Designing a minibinder against a Campylobacterales thioesterase

The target is a thioesterase from Campylobacterales: MNIPHQEPIKFAKELLEVNKEFIKVKCEFSSLPTLPMLFEAAAQSSAGFSQEKEAKIGFLVSVKEVKLNKEPDTLEYVIKVEKNLEFGAVCEFSFNVFDLAENTNFATGVLTVMIQE

The starting binder is: HIVSEAEALKYMANEKNEIAVQKISNTRRVFDVTDKDSDGPEPDILRFEFDWSEKKGRFVLIEAKKNGVELPVEKQ

A model of the two together, with the target as the first chain:
Amino acid sequence: MNIPHQEPIKFAKELLEVNKEFIKVKCEFSSLPTLPMLFEAAAQSSAGFSQEKEAKIGFLVSVKEVKLNKEPDTLEYVIKVEKNLEFGAVCEFSFNVFDLAENTNFATGVLTVMIQE
Amino acid sequence: HIVSEAEALKYMANEKNEIAVQKISNTRRVFDVTDKDSDGPEPDILRFEFDWSEKKGRFVLIEAKKNGVELPVEKQ
């Protein structure tokens, strides 16, 4: 994915699907991810909604309604992000972390990203 | 009181808690977890950092409060 993040924290790797309601991004980790890594990966994935406008930096500023359904046990995931609302430079998204087959939901939550500039 | 990464992650996974995130640098994030929907008499406040500068994230507990009282943390 074309995002401004730098290694080692570029977790969102490949845009799998995009439309007006949601995006799906393949995310990869060098070690089993914990929740903070999943939050960051979800925030990076949300940049897929704005790829057409400008390569702008979005910052994860909050997360809520987090549920961990299963402890991460692989290094590759599909993260689905749905846009809930946009308010100025602030965007709220719902995210779901799935395995590659999209059979298991590992985590869900709501995140807020602030777009700089 | 919360003294381990596992306990901090448990608080992050609580649907009633809110997590504020502050970017410190390209590879560092500070998380503030507050229990705003607790029926208990106190919100627990937990602040910690993850730093991904080299390989995997590194956890550092910064501050913890229980019943409005600041608990001991690393580098107190």

Every structure and binding outcome here is a computed prediction rather than a measurement.

1. What happens when the binder changes A to E at position 13 and E to V at position 15? Helix residue A13 grazes target L35 and V66 to L68, while loop residue E15 rests against target K67 and shares a backbone hydrogen bond with V66. Predicted binding is reduced, so the starting design remains the running best. E13 now meets target L68 and V15 meets target E65. Losing the backbone bond may loosen the loop, though either change could be responsible.

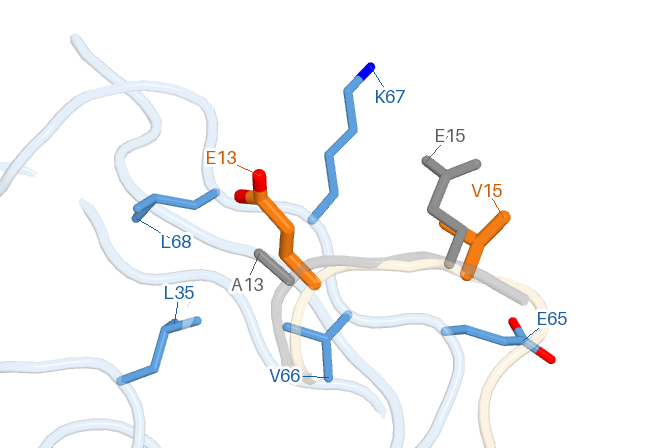
A to E at position 13 and E to V at position 15, with old side chains gray, new ones orange, and target L35 and E65 to L68 blue. Each close-up shows one of several predicted models, with close polar atoms joined by dashes; only those that persist from model to model count as bonds in the text.

2. How does the binder fare with A to M at position 20 and E to T at position 54? A20, on the first strand, brushes target V61 and S62; loop residue E54 has no lasting contact. Predicted binding is about the same, and neither change is kept. M20 lies against target S62, but the binder's helix loses contacts at L9 and M12, perhaps offsetting the gains.

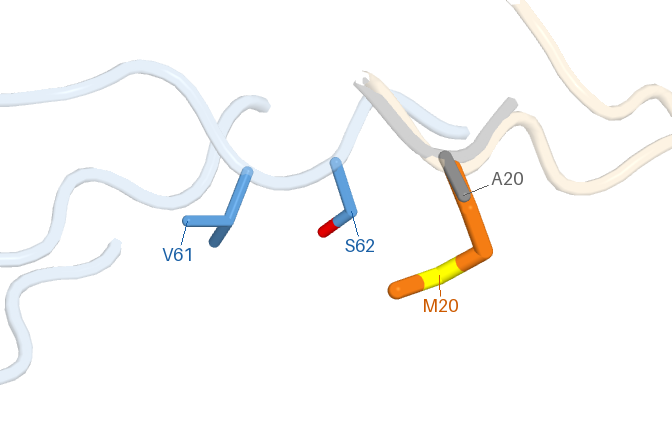
A to M at position 20, beside target V61 and S62.

3. What follows from N to T at position 14 and R to N at position 29? Loop residue N14 just reaches target V66, and R29, on the second strand, forms a salt bridge with target E40. The variant scores roughly level with the running best and is set aside. T14 still skims target V66, while the short, neutral N29 gives up the salt bridge. New contacts elsewhere, with target I9, M37 and S62, may compensate.

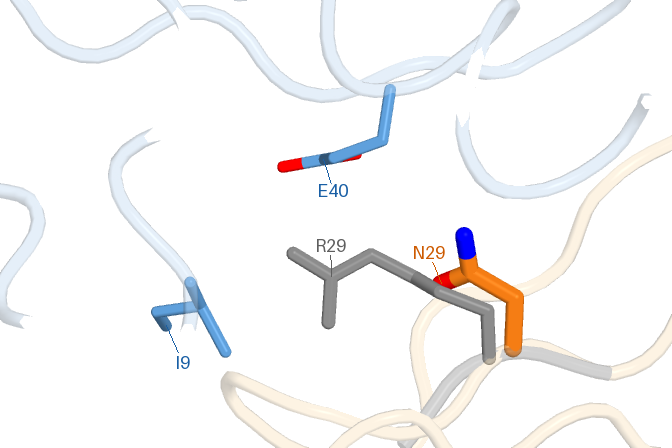
R to N at position 29, with target I9 and E40.

4. What do A to W at position 13 and I to E at position 19 do? A13 touches the target only lightly. I19, on the first strand, nestles against target F39 and V63 and bonds to the V63 backbone. This trial scores far below the running best, and the binder cannot be placed reliably. A charge in a hydrophobic patch is a plausible cause, as is crowding by tryptophan.

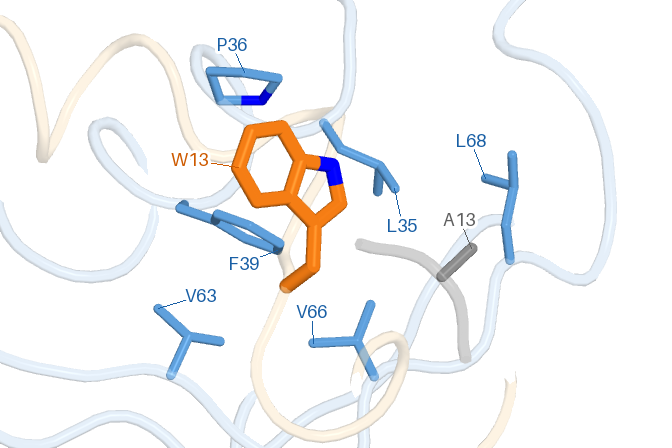
A to W at position 13, overlaid on the earlier pose near target L35, F39, V66 and L68.

5. What comes of M to L at position 12 and F to W at position 31? M12, in the helix, contacts target P36 and F39, and F31 meets the same proline from the second strand. Predicted binding is greatly reduced, with no dependable model of the complex. A branched leucine or a larger ring may fit poorly around target P36.

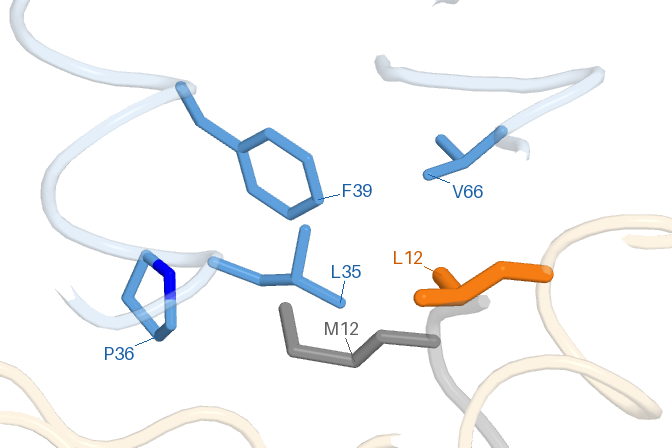
M to L at position 12, with target L35, P36, F39 and V66.

6. What if M to L at position 12 comes with K to Q at position 23? M12 sits against target P36 and F39, and K23, on the first strand, against target F59. Predicted binding is essentially unchanged, so the starting design stays. Both new side chains make only glancing contact, while binder N14 gains a backbone bond to target V66. Since leucine is tolerated here, W31 is the likelier problem in trial 5.

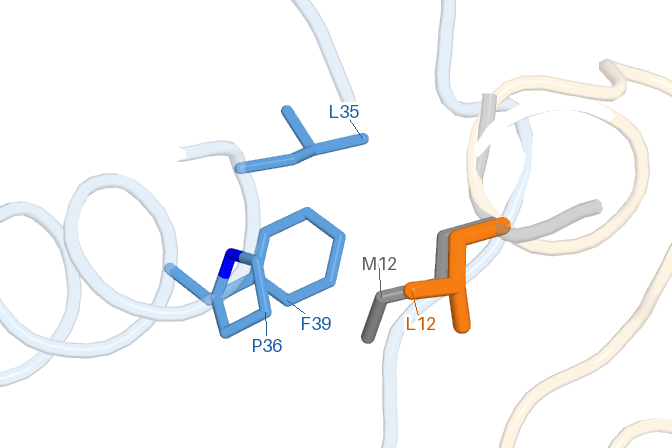
M to L at position 12, beside target L35, P36 and F39.

7. How do N to H at position 17 and I to A at position 19 compare? Loop residue N17 skims target K64 and E65, while I19 covers target F39 and V63. The pair scores below the running best. H17 stays peripheral, and A19 keeps the backbone bond to target V63 but loses the side-chain packing. This suggests that position 19 contributes hydrophobic bulk as well as strand pairing.

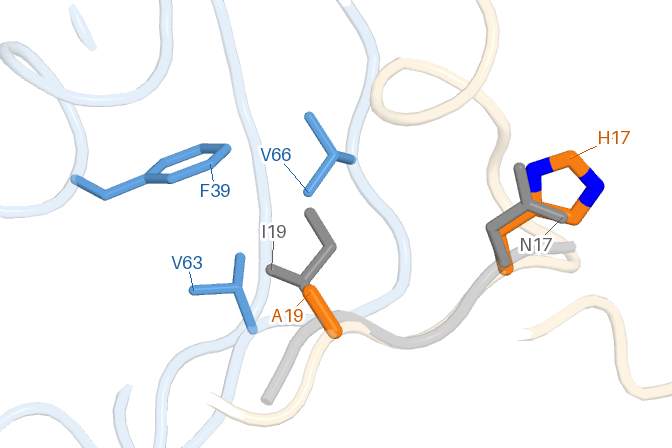
I to A at position 19 and N to H at position 17, with target F39, V63 and V66.

8. What is the effect of E to F at position 18 and F to T at position 31? E18, on the first strand, grazes target V63 and K64, and F31 leans on target P36. Predicted binding is sharply reduced, and the binder's placement is uncertain. Both replacements of F31 accompany large losses, so its ring may suit the proline especially well, although neither is tested alone.

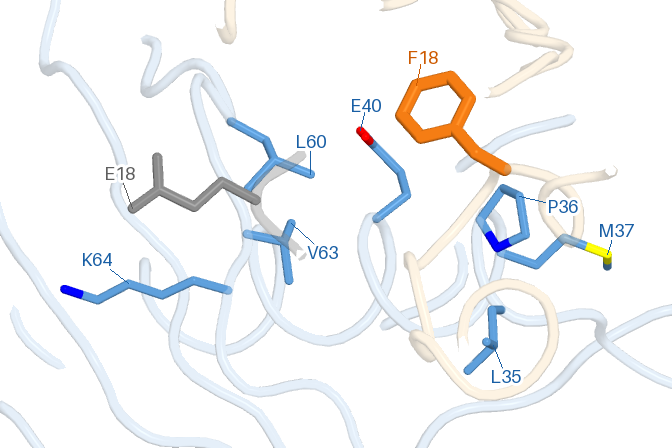
E to F at position 18, overlaid on the earlier pose with target residues including P36, V63 and K64.

9. Where do M to F at position 12 and E to L at position 54 lead? M12 touches target P36 and F39, while E54 has no regular partner. The variant scores above the starting design and becomes the running best, carrying both changes forward. F12 meets target F39, and L54 makes no steady contact. Binder E5 gains a hydrogen bond to target T34 but nears the like-charged target E71, and binder K23 leaves target F59. Aromatic packing may help, but the two changes are not separated.

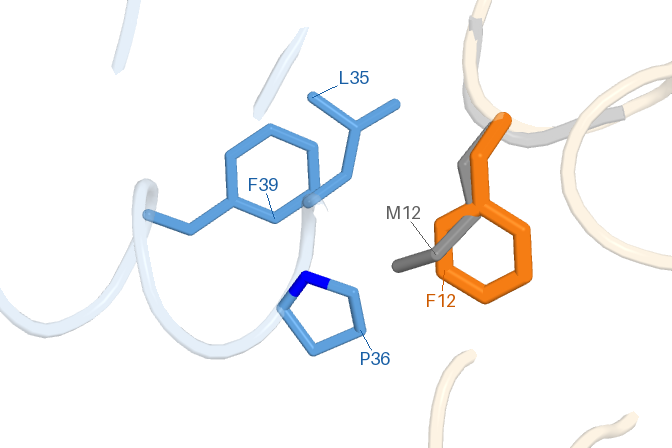
M to F at position 12, with target L35, P36 and F39.

10. What happens with K to A at position 23 and I to K at position 24? Neither of these first-strand residues holds a contact with the target in the running best. Predicted binding is greatly reduced, and no trustworthy pose emerges. Direct contacts do not explain this; exchanging a hydrophobic isoleucine for a charge might disturb the binder's own fold.

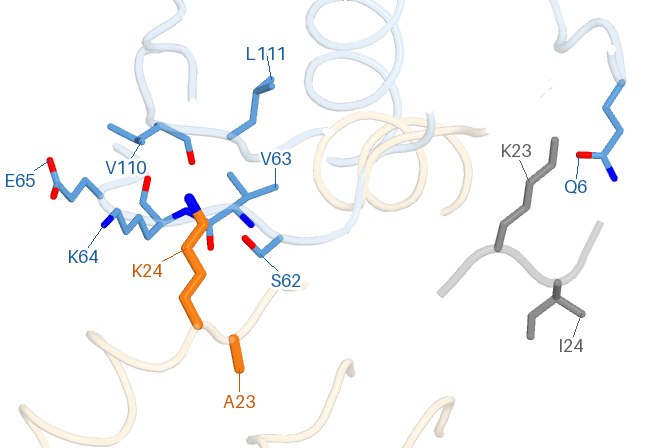
K to A at position 23 and I to K at position 24, overlaid on the earlier pose with target Q6, S62 to E65, V110 and L111.

11. How does the binder respond to E to T at position 5 and F to W at position 50? Helix residue E5 hydrogen-bonds to target T34 and lies near target E71. F50, on the third strand, presses against target T34, P36 and M37. This trial scores below the running best. W50 keeps the same partners, while T5 loses the hydrogen bond. Either that loss or the bulkier ring could account for the drop.

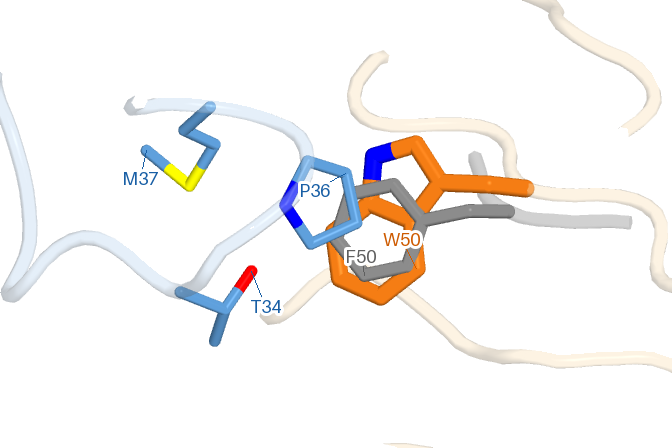
F to W at position 50, with target T34, P36 and M37.

12. What about E to Q at position 5 with I to A at position 19? E5 bonds to target T34, and I19 lies against target F39 and V63. The result is far below the running best, with no reliable placement on the target. Every variant replacing I19 has lost ground, which points to its hydrophobic packing, though Q5 may add to the cost.

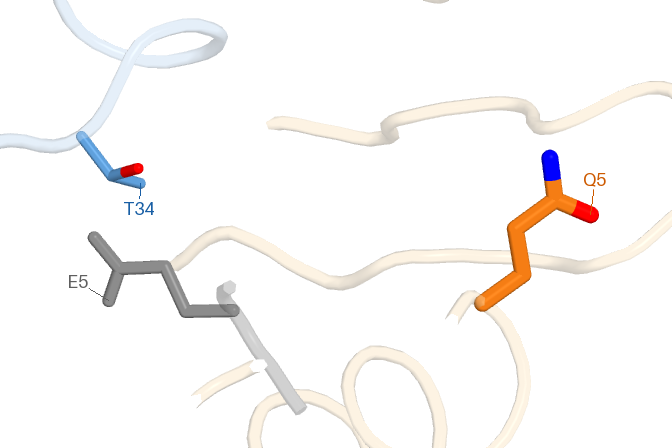
E to Q at position 5, overlaid on the earlier pose beside target T34.

13. What results from N to G at position 26 and F to L at position 59? Loop residue N26 brushes target Q6 to I9, and binder F59, on the fourth strand, rests on target T34 and P36. Predicted binding is strongly reduced, leaving the pose unresolved. Leucine may cover the proline less well than a flat ring, or glycine may make the loop too flexible.

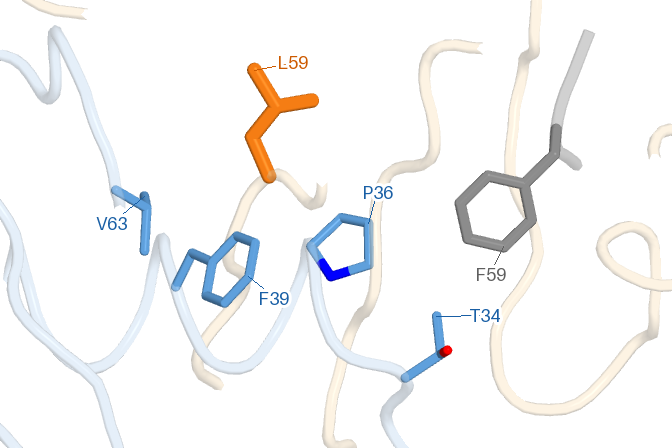
F to L at position 59, overlaid on the earlier pose with target T34, P36, F39 and V63.

14. What do K to A at position 23 and D to E at position 51 bring? Neither K23 nor D51, on the third strand, consistently touches the target. Predicted binding is greatly improved, and both changes enter the running best. The new residues also lack steady contacts, but binder F12 now reaches target L35 and P36, and L9 moves from target L35 to P36. Binder E5 loses both its bond to target T34 and its closeness to target E71. The helix may be seated better, an indirect effect that cannot be assigned to either change. With A23 tolerated here, K24 is the likelier cause in trial 10.

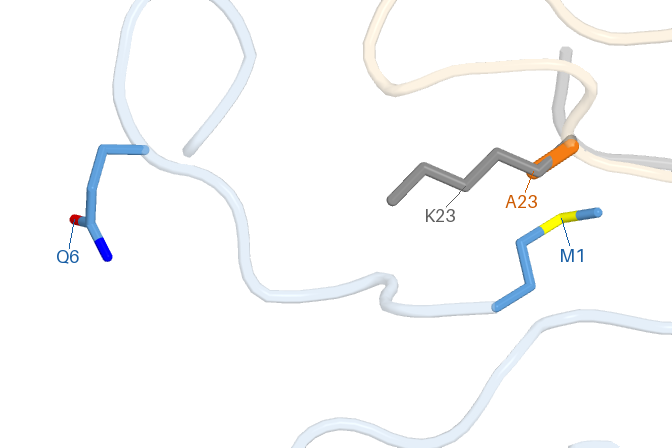
K to A at position 23, with target M1 and Q6.

15. How do E to D at position 18 and R to N at position 29 fare? E18 lightly touches target V63 and K64, and R29 pairs with target E40. The variant scores far below the running best. D18 keeps the light contacts, but N29 leaves the target and the binder shifts, taking L9 and F50 off target P36. Because N29 is tolerated in trial 3, the salt bridge may matter more in this setting, or D18, generally a poor strand former, may be responsible.

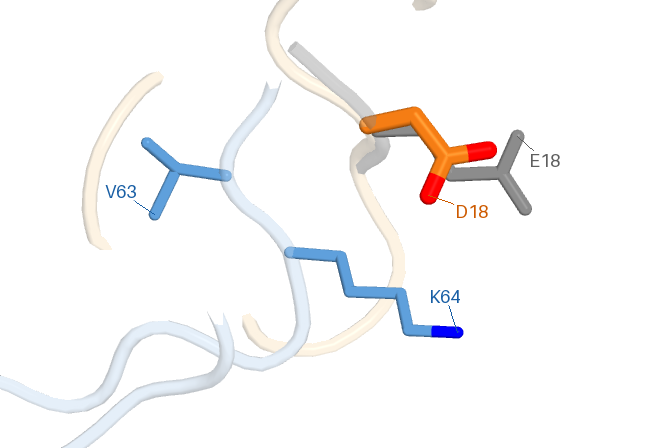
E to D at position 18, beside target V63 and K64.

16. What follows from E to T at position 7 and F to M at position 12? In the helix, binder E7 has no steady target partner, while F12 contacts target L35, P36 and F39. Predicted binding is little changed, and the running best stands. M12 only grazes that patch, but binder F31 gains contact with target F39, possibly compensating. The ring at position 12 thus seems dispensable here, which cautions against crediting it alone for trial 9.

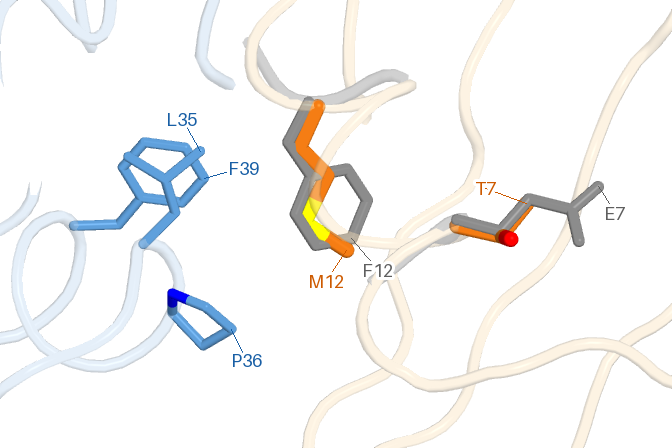
F to M at position 12 and E to T at position 7, with target L35, P36 and F39.

17. What comes of E to V at position 15 and G to L at position 57? E15 lies along target E65 and K67, with a salt bridge to K67 and a backbone bond to V66. G57, on the fourth strand, makes a backbone hydrogen bond to target S31. Predicted binding is greatly reduced. The binder shifts, neither new residue holds a contact, and binder K56 also loses its bond to target S31. Valine cannot pair with a charge, and leucine may not fit where glycine does, so both could contribute.

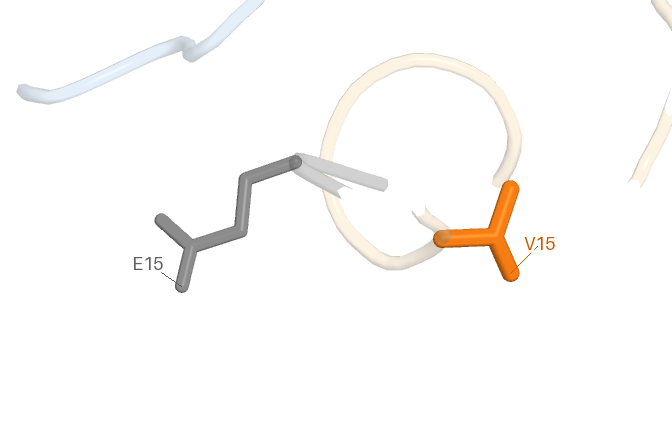
E to V at position 15, with the earlier binder overlaid on the new pose.

The best design overall comes from trial 14 and scores far above the start. It carries M to F at position 12, K to A at position 23, D to E at position 51 and E to L at position 54, and its interface is modelled with confidence.

Its sequence is: HIVSEAEALKYFANEKNEIAVQAISNTRRVFDVTDKDSDGPEPDILRFEFEWSLKKGRFVLIEAKKNGVELPVEKQ

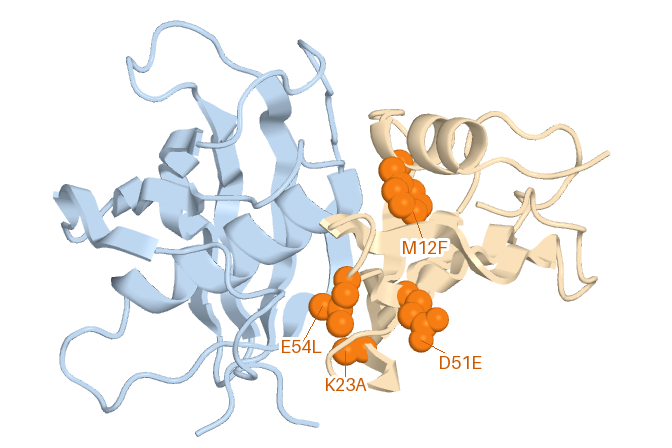
The final complex, with the target pale blue, the binder pale orange and side chains that differ from the start as orange spheres.

The predictions favor a binder that surrounds the target's helical patch of L35, P36, M37 and F39 with hydrophobic side chains. Binder L9, F12, F31, F50 and F59 all meet target P36. Phenylalanine appears preferable at positions 31, 50 and 59, while position 12 also tolerates methionine or leucine in the settings tried. Binder W52 extends the cover to target P8, I9, F11 and M37, and L54 rests on target P8.

They also favor strand pairing backed by branched hydrophobic residues: binder I19 bonds to target V63 and V21 to target V61. Polar contacts complete the interface, with acidic binder E15 at target V66 and K67, basic R29 at target E40, and backbone bonds from K56 and G57 to target S31.

The models argue against a small or charged residue at binder position 19, resizing the rings at 31, 50 and 59, valine at 15, lysine at 24 and bulk at 57. They favor A23 together with E51, although neither steadily touches the target. Because every trial pairs two changes, each single-position preference remains an inference.